# Designing a minibinder against ribosomal protein uL16

The surface that this binder covers is built from strands, the loops around them and one side of a helix. It offers exposed aromatic and aliphatic side chains, an accessible stretch of backbone and a scattering of charged residues, many of them basic. It belongs to the large ribosomal subunit protein uL16 of Chlorobaculum tepidum.

Target sequence: MLMPKRVQYRKTQRGRMKGNAQRGTAVTFGSFGLKAMEPAWITSRQIEAARIAMNRYMKRDGKIWIRIFPDKPVSKKPAETRMGSGKGSPEFWVAVVKPGRVMFEADGVPREVAVEAFRLAAKKLPIKTKFIVRPDYEG

The starting design is a helical minibinder of 85 residues: PPNFGLSPEKMKLFQKAAEKLKEKFDLDPSAIKDLLIIIFNGLLSEENEVDEEEIREYFKDKDPKEVEEIIEFVKKIFKKAKELQ

All structures and all gains or losses in binding described here are computed predictions, and none has been checked by experiment.

At the start, the binder's second helix lies across target W65, I66, R67 and F69, with salt bridges to target R67 and D71. The first helix meets target F69, P70 and W93, the third reaches target K63 and R23, and the N-terminal loop touches target E48. Each mutant is made from the best design so far, called the parent sequence, and compared with it. All changes are in the binder, and target residues are always labelled as such.

## The second helix and the target strand

The first mutant carries L36->F in the second helix, where the leucine only grazes target F69. If the binder undergoes this change, its complex is predicted to form about as readily as before. The phenylalanine does rest against target F69, and the binder shifts its position, but the added aromatic contact brings no evident net benefit. The parent sequence keeps L36.

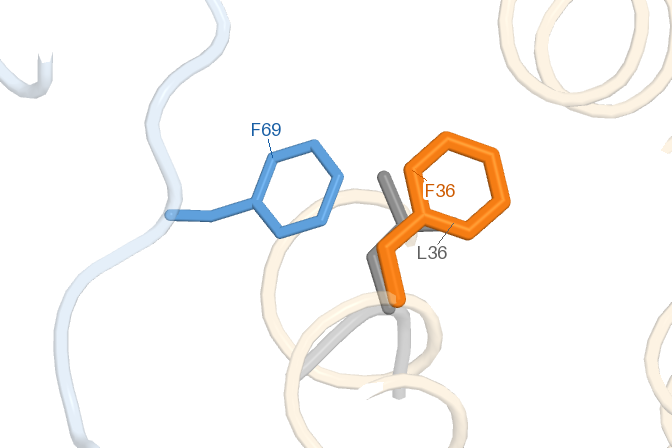
L36->F is shown beside target F69, with the old side chain in gray, the new one in orange and the target in blue. In every panel, a dashed line is a polar contact in that particular model; the text goes by what most predictions agree on, which may be fewer bonds.

Further along the helix comes N41->D. The asparagine lies against target W65 and forms a hydrogen bond to the backbone of target I66. For this mutant, the predicted association is disfavored relative to the parent sequence, and no reliable bound arrangement emerges. Aspartate has nearly the shape of asparagine, but it is charged and lacks the amide NH2. A likely explanation is that the target backbone needs a hydrogen bond donor here, so N41 stays.

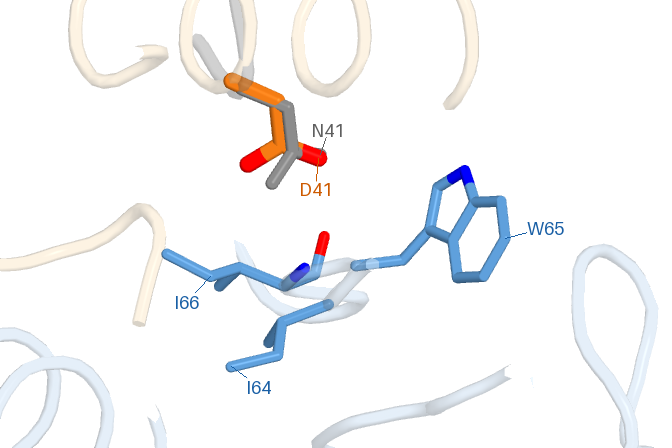
N41->D is laid onto the parent's pose, beside target I64, W65 and I66.

## The third helix and the loop before it

The next mutant combines E54->L and F59->H in the third helix. E54 forms a salt bridge with target K63, while F59 has no lasting contact with the target. It would seem that the pair leaves predicted affinity higher, and this mutant becomes the parent sequence.

L54 now sits against target F29, and H59 still has no regular partner. The binder also moves, bringing its F4 onto target I47 and I66 and its Y58 onto target T28. Covering an aromatic ring with leucine may be worth more than a salt bridge that competes with water, although this mutant alone cannot divide the credit between its two changes.

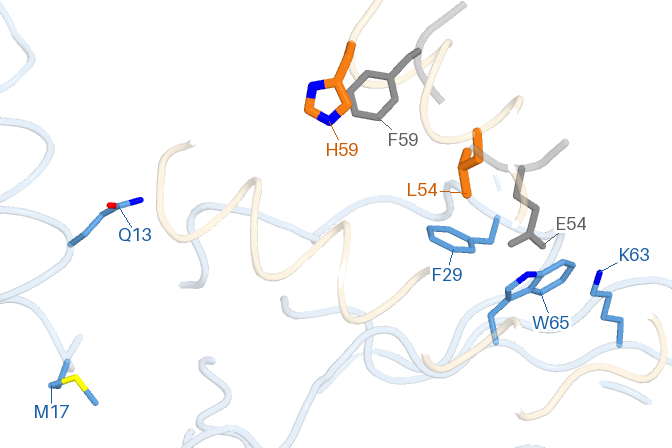
E54->L and F59->H are shown with target residues including F29, K63 and W65.

Another double mutant joins E46->G with L54->E. E46, in the loop before the third helix, just brushes target R60, and L54 covers target F29. With these changes, the binder is expected to hold the target less firmly. It cannot be placed on the target with any certainty, so there are no new contacts to interpret, and either change could be responsible. The parent sequence is retained.

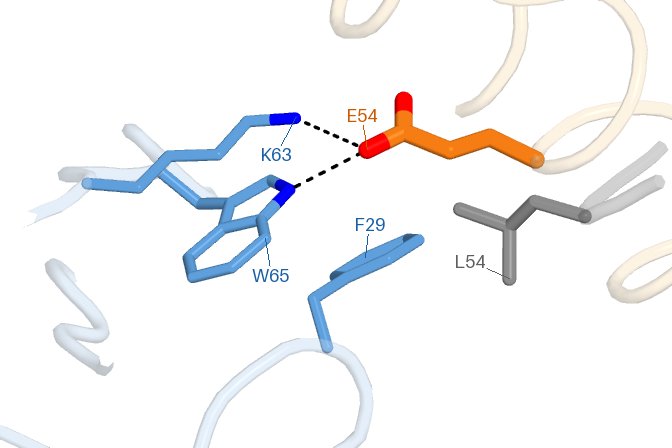
The L54->E change of the double mutant is shown with target F29, K63 and W65.

## The middle of the interface

N41->W puts tryptophan in place of the asparagine that touches target W65 and bonds to the backbone of target I66. The computed outcome is a strongly destabilized complex, with no dependable binding geometry. The indole ring is probably too bulky for this close approach to the strand and unable to put its NH where the amide was. The change is dropped.

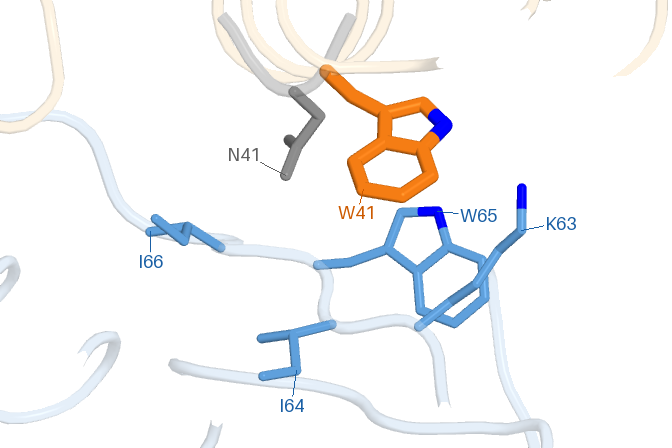
N41->W is shown with target K63, I64, W65 and I66.

One position earlier, F40->W replaces a phenylalanine that leans on target F69. Set against the parent sequence, this mutant is predicted to bind better, and it is carried forward. W40 keeps the contact with target F69 and also reaches target I47, I66 and P70. Elsewhere, binder L36 settles on target F69, and binder Y58 gains hydrogen bonds to target T28 and R67. The larger ring plausibly fills a hydrophobic patch that phenylalanine only partly covers. The same side chain can thus fare very differently at neighboring positions, which point about a hundred degrees apart around a helix.

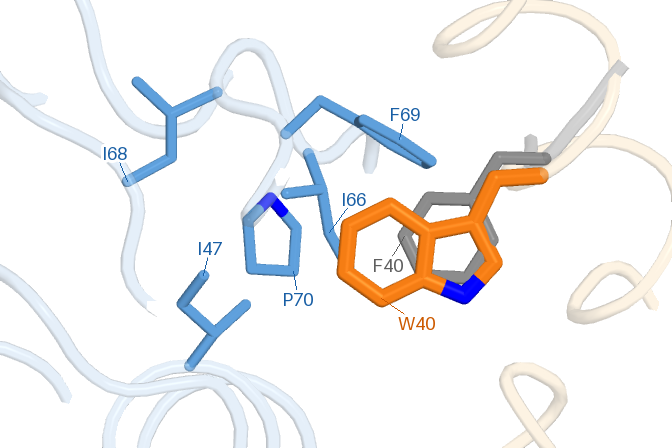
F40->W is shown among target I47, I66, I68, F69 and P70.

## Along target F29, W65 and F69

L54->E is now made alone, replacing the leucine that rests on target F29. If the binder undergoes this change, the complex is expected to form less readily. Glutamate still lies against target F29, but the binder shifts, losing the salt bridge from its E46 to target R60 and the hydrogen bonds from its Y58 to target T28 and R67. A carboxylate is presumably a poor partner for this nonpolar surface. L54 stays, and the result suggests that it contributed to the earlier gain made together with H59.

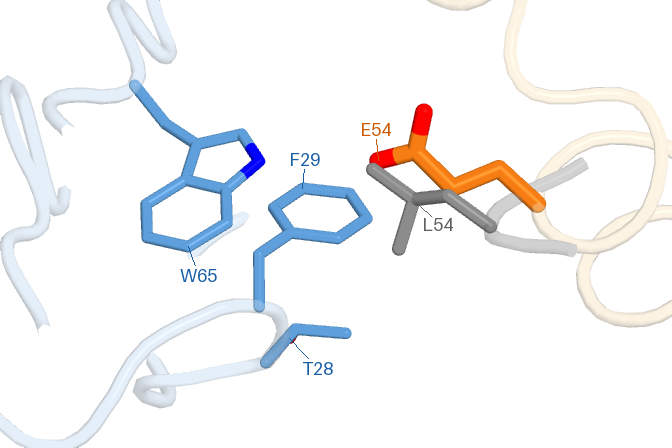
L54->E is shown with target T28, F29 and W65.

K33->F alters a lysine of the second helix that lies along target F69 and forms a salt bridge with target D71. For this mutant, the modelled association is disfavored relative to the parent sequence. Phenylalanine keeps the contact with target F69 but cannot pair with the aspartate. Some contacts appear elsewhere, including a salt bridge from binder D51 to target K63, while the L36 contact and the Y58 hydrogen bonds disappear. Lysine, which is kept, probably suits the site because it supplies both a hydrocarbon stem and a charged tip.

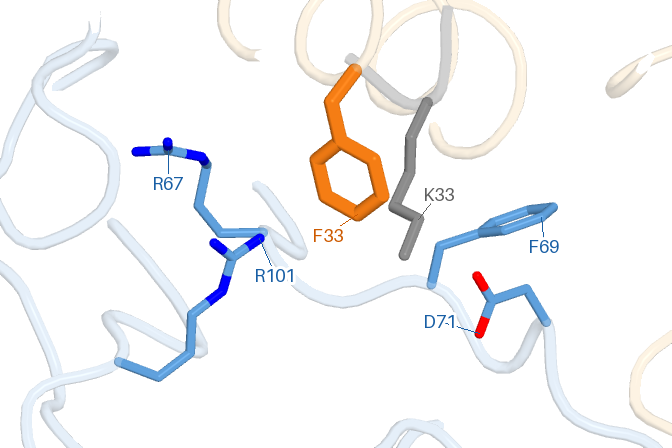
K33->F is shown with target R67, F69, D71 and R101.

N41->I places a branched, nonpolar residue where asparagine touches target W65 and I66 and bonds to the latter's backbone. This appears to leave computed affinity far lower, and the mutant finds no convincing position on the target. Isoleucine is close to asparagine in size, so bulk alone is an unlikely explanation. Its side chain cannot form a hydrogen bond, which again points to the amide. The parent sequence stands.

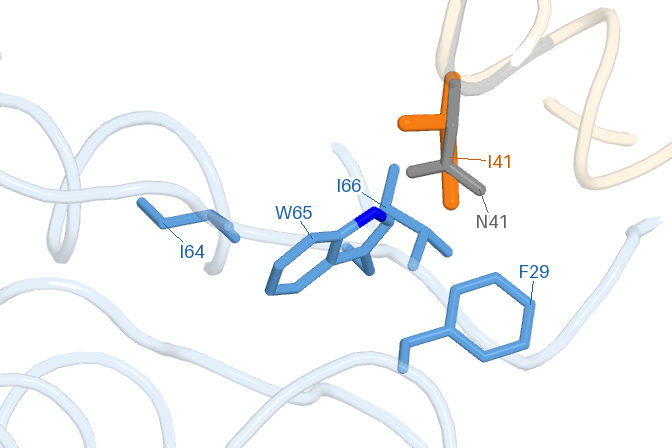
N41->I is laid onto the parent's pose, near target F29, I64, W65 and I66.

## The binder's loops

E46->G is next made by itself. In the current parent, E46 lies against target R60 and forms a salt bridge with it. With glycine here, the binder is predicted to hold the target far more firmly, and the mutant becomes the parent sequence.

G46 makes no persistent contact, and the gains lie elsewhere. Binder P1 meets target E91, binder N3 bonds to the backbone of target P70, and binder D34 pairs with target R67. Meanwhile M11, L36 and I37 lose their contacts with target W93, F69 and I68, respectively. Glycine permits backbone angles that other residues resist, so it may let the binder seat differently, though the contacts do not establish this. The earlier setback with E46->G and L54->E together probably reflects the glutamate, with the caution that the parent then lacked W40.

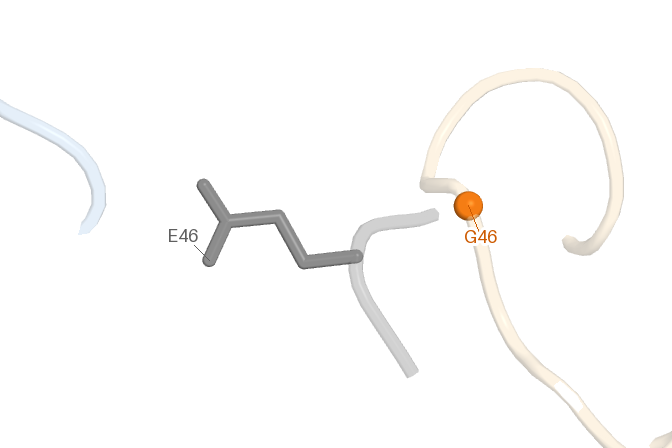
E46->G is shown with the old binder laid onto the new pose and no target residue near enough to draw.

In the N-terminal loop, N3->D changes an asparagine that rests on target W93 and forms hydrogen bonds to target S44 and the backbone of target P70. The predicted outcome is a greatly destabilized complex. D3 has no stable partner, and binder P1, S30 and D34 lose interactions with target E91, R23 and R67, respectively. Added packing by M11 and I37 evidently does not compensate. Aspartate cannot donate a hydrogen bond to a backbone carbonyl, which likely releases this end of the binder. N3 is kept.

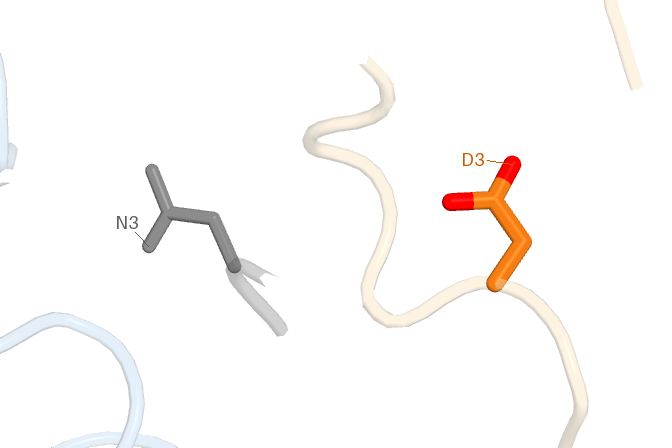
N3->D is shown with the old binder laid onto the new pose and no target residue within drawing range.

## Around target R23 and F29

Y58->Q removes an aromatic ring of the third helix that, in this parent, lies on target F29. Compared with the parent sequence, the mutant is predicted to bind far worse. Glutamine scarcely reaches target F29, and the distant N-terminus loses both the P1 contact and the N3 hydrogen bonds. The tyrosine, which is retained, may help hold the whole binder in the orientation that lets its N-terminus engage.

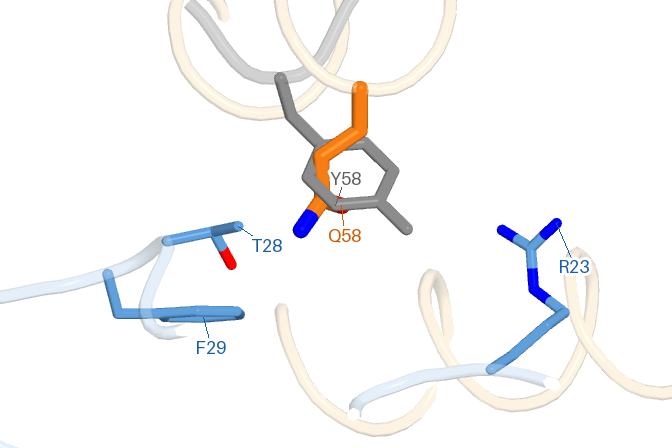
Y58->Q is shown with target R23, T28 and F29.

A31->E adds a charge to the second helix at an alanine with no consistent target contact. If the binder undergoes this change, the complex is computed to form about as readily as before. The glutamate only skims target R23, and an opposite charge nearby seems to offer little without a settled salt bridge. The parent sequence keeps A31.

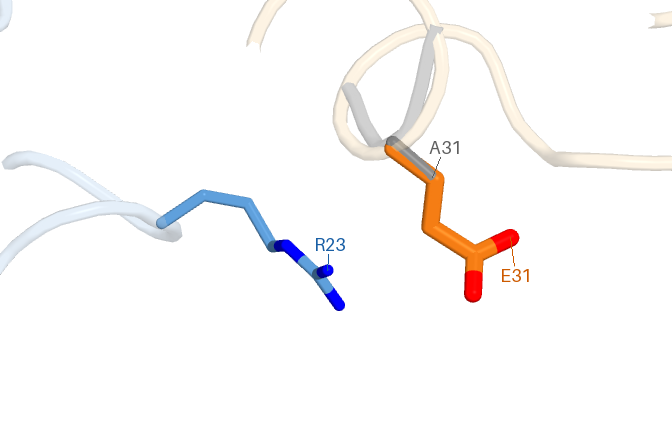
A31->E is shown beside target R23.

## The target's aromatic patches

L6->T and M11->G are made together. L6, in the N-terminal loop, covers target F69 and P70, and M11, in the first helix, touches target D71. For this mutant, the predicted association is strongly disfavored, and no trustworthy bound structure is obtained. Threonine offers less nonpolar surface than leucine, while glycine removes a side chain and tends to weaken a helix. Either or both could explain the loss, and neither is carried forward.

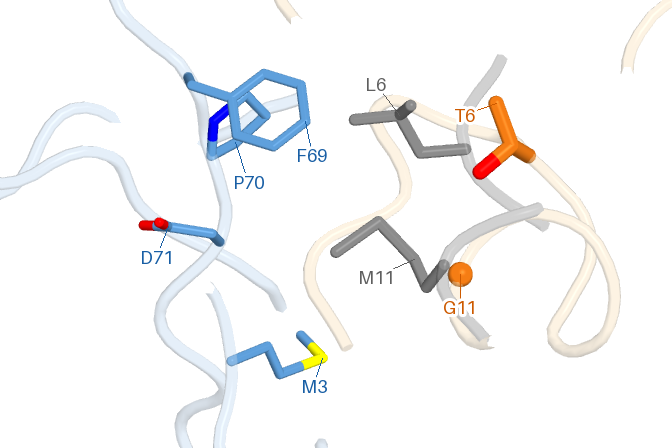
L6->T and M11->G are laid onto the parent's pose, with target M3, F69, P70 and D71.

L54->Y enlarges the leucine that now touches both target F29 and W65. It would seem that this leaves modelled affinity much lower. Tyrosine retains only the contact with target F29, and once more the P1 contact and the N3 hydrogen bonds are lost while M11 and I37 regain their earlier partners. Together with the glutamate result, this suggests that the site calls for a side chain that is both nonpolar and moderate in size. L54 remains.

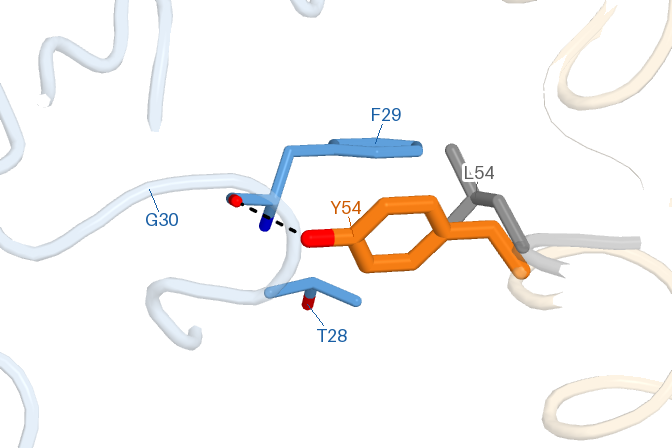
L54->Y is shown with the old binder laid onto the new pose, near target T28, F29 and G30.

N41->Y substitutes tyrosine for the asparagine lying on target W65 and bonded to the backbone of target I66. The computed outcome is a severely destabilized complex whose arrangement is uncertain, so the change is discarded. Tyrosine can donate a hydrogen bond, but its hydroxyl sits at the far end of a rigid ring, probably well beyond the place the amide occupies.

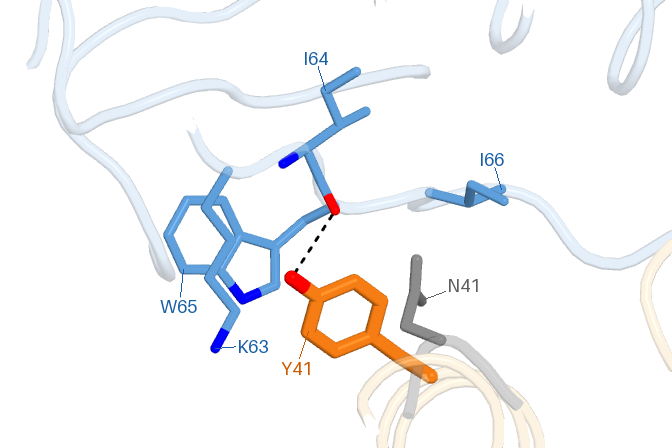
N41->Y is shown with target K63, I64, W65 and I66.

## The interface as a whole

The best design carries F40->W, E46->G, E54->L and F59->H. It is predicted to bind far better than the starting design, and its interface is modelled with confidence.

Final sequence: PPNFGLSPEKMKLFQKAAEKLKEKFDLDPSAIKDLLIIIWNGLLSGENEVDEELIREYHKDKDPKEVEEIIEFVKKIFKKAKELQ

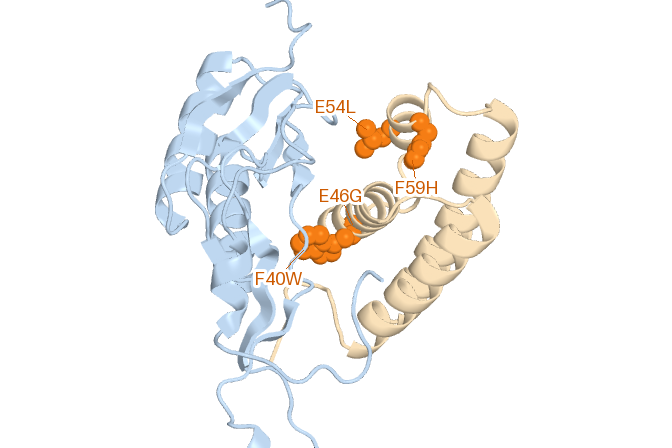
The final complex is shown with the target in pale blue, the binder in pale orange and the side chains that differ from the start as orange spheres.

The predictions favor a binder that covers two hydrophobic areas of uL16. Around target I66, F69 and P70, they favor a large aromatic residue at binder position 40, accompanied in the model by F4, L6, F14 and I37. Around target F29 and W65, they favor leucine at binder position 54 and tyrosine at 58.

They also favor asparagine at binder positions 3 and 41, where a short amide can bond to the target backbone, and lysine at 33, which serves both target F69 and D71. Glycine is preferred at 46 even at the cost of a salt bridge. Binder D34 and D51 pair with basic target residues, but their individual worth, like that of H59, is untested.

The changes to avoid, on these predictions, are aspartate at either asparagine, nonpolar or bulky residues at 41, glutamate or tyrosine at 54, loss of the charge at 33 or the ring at 58, and trimming L6 and M11 together.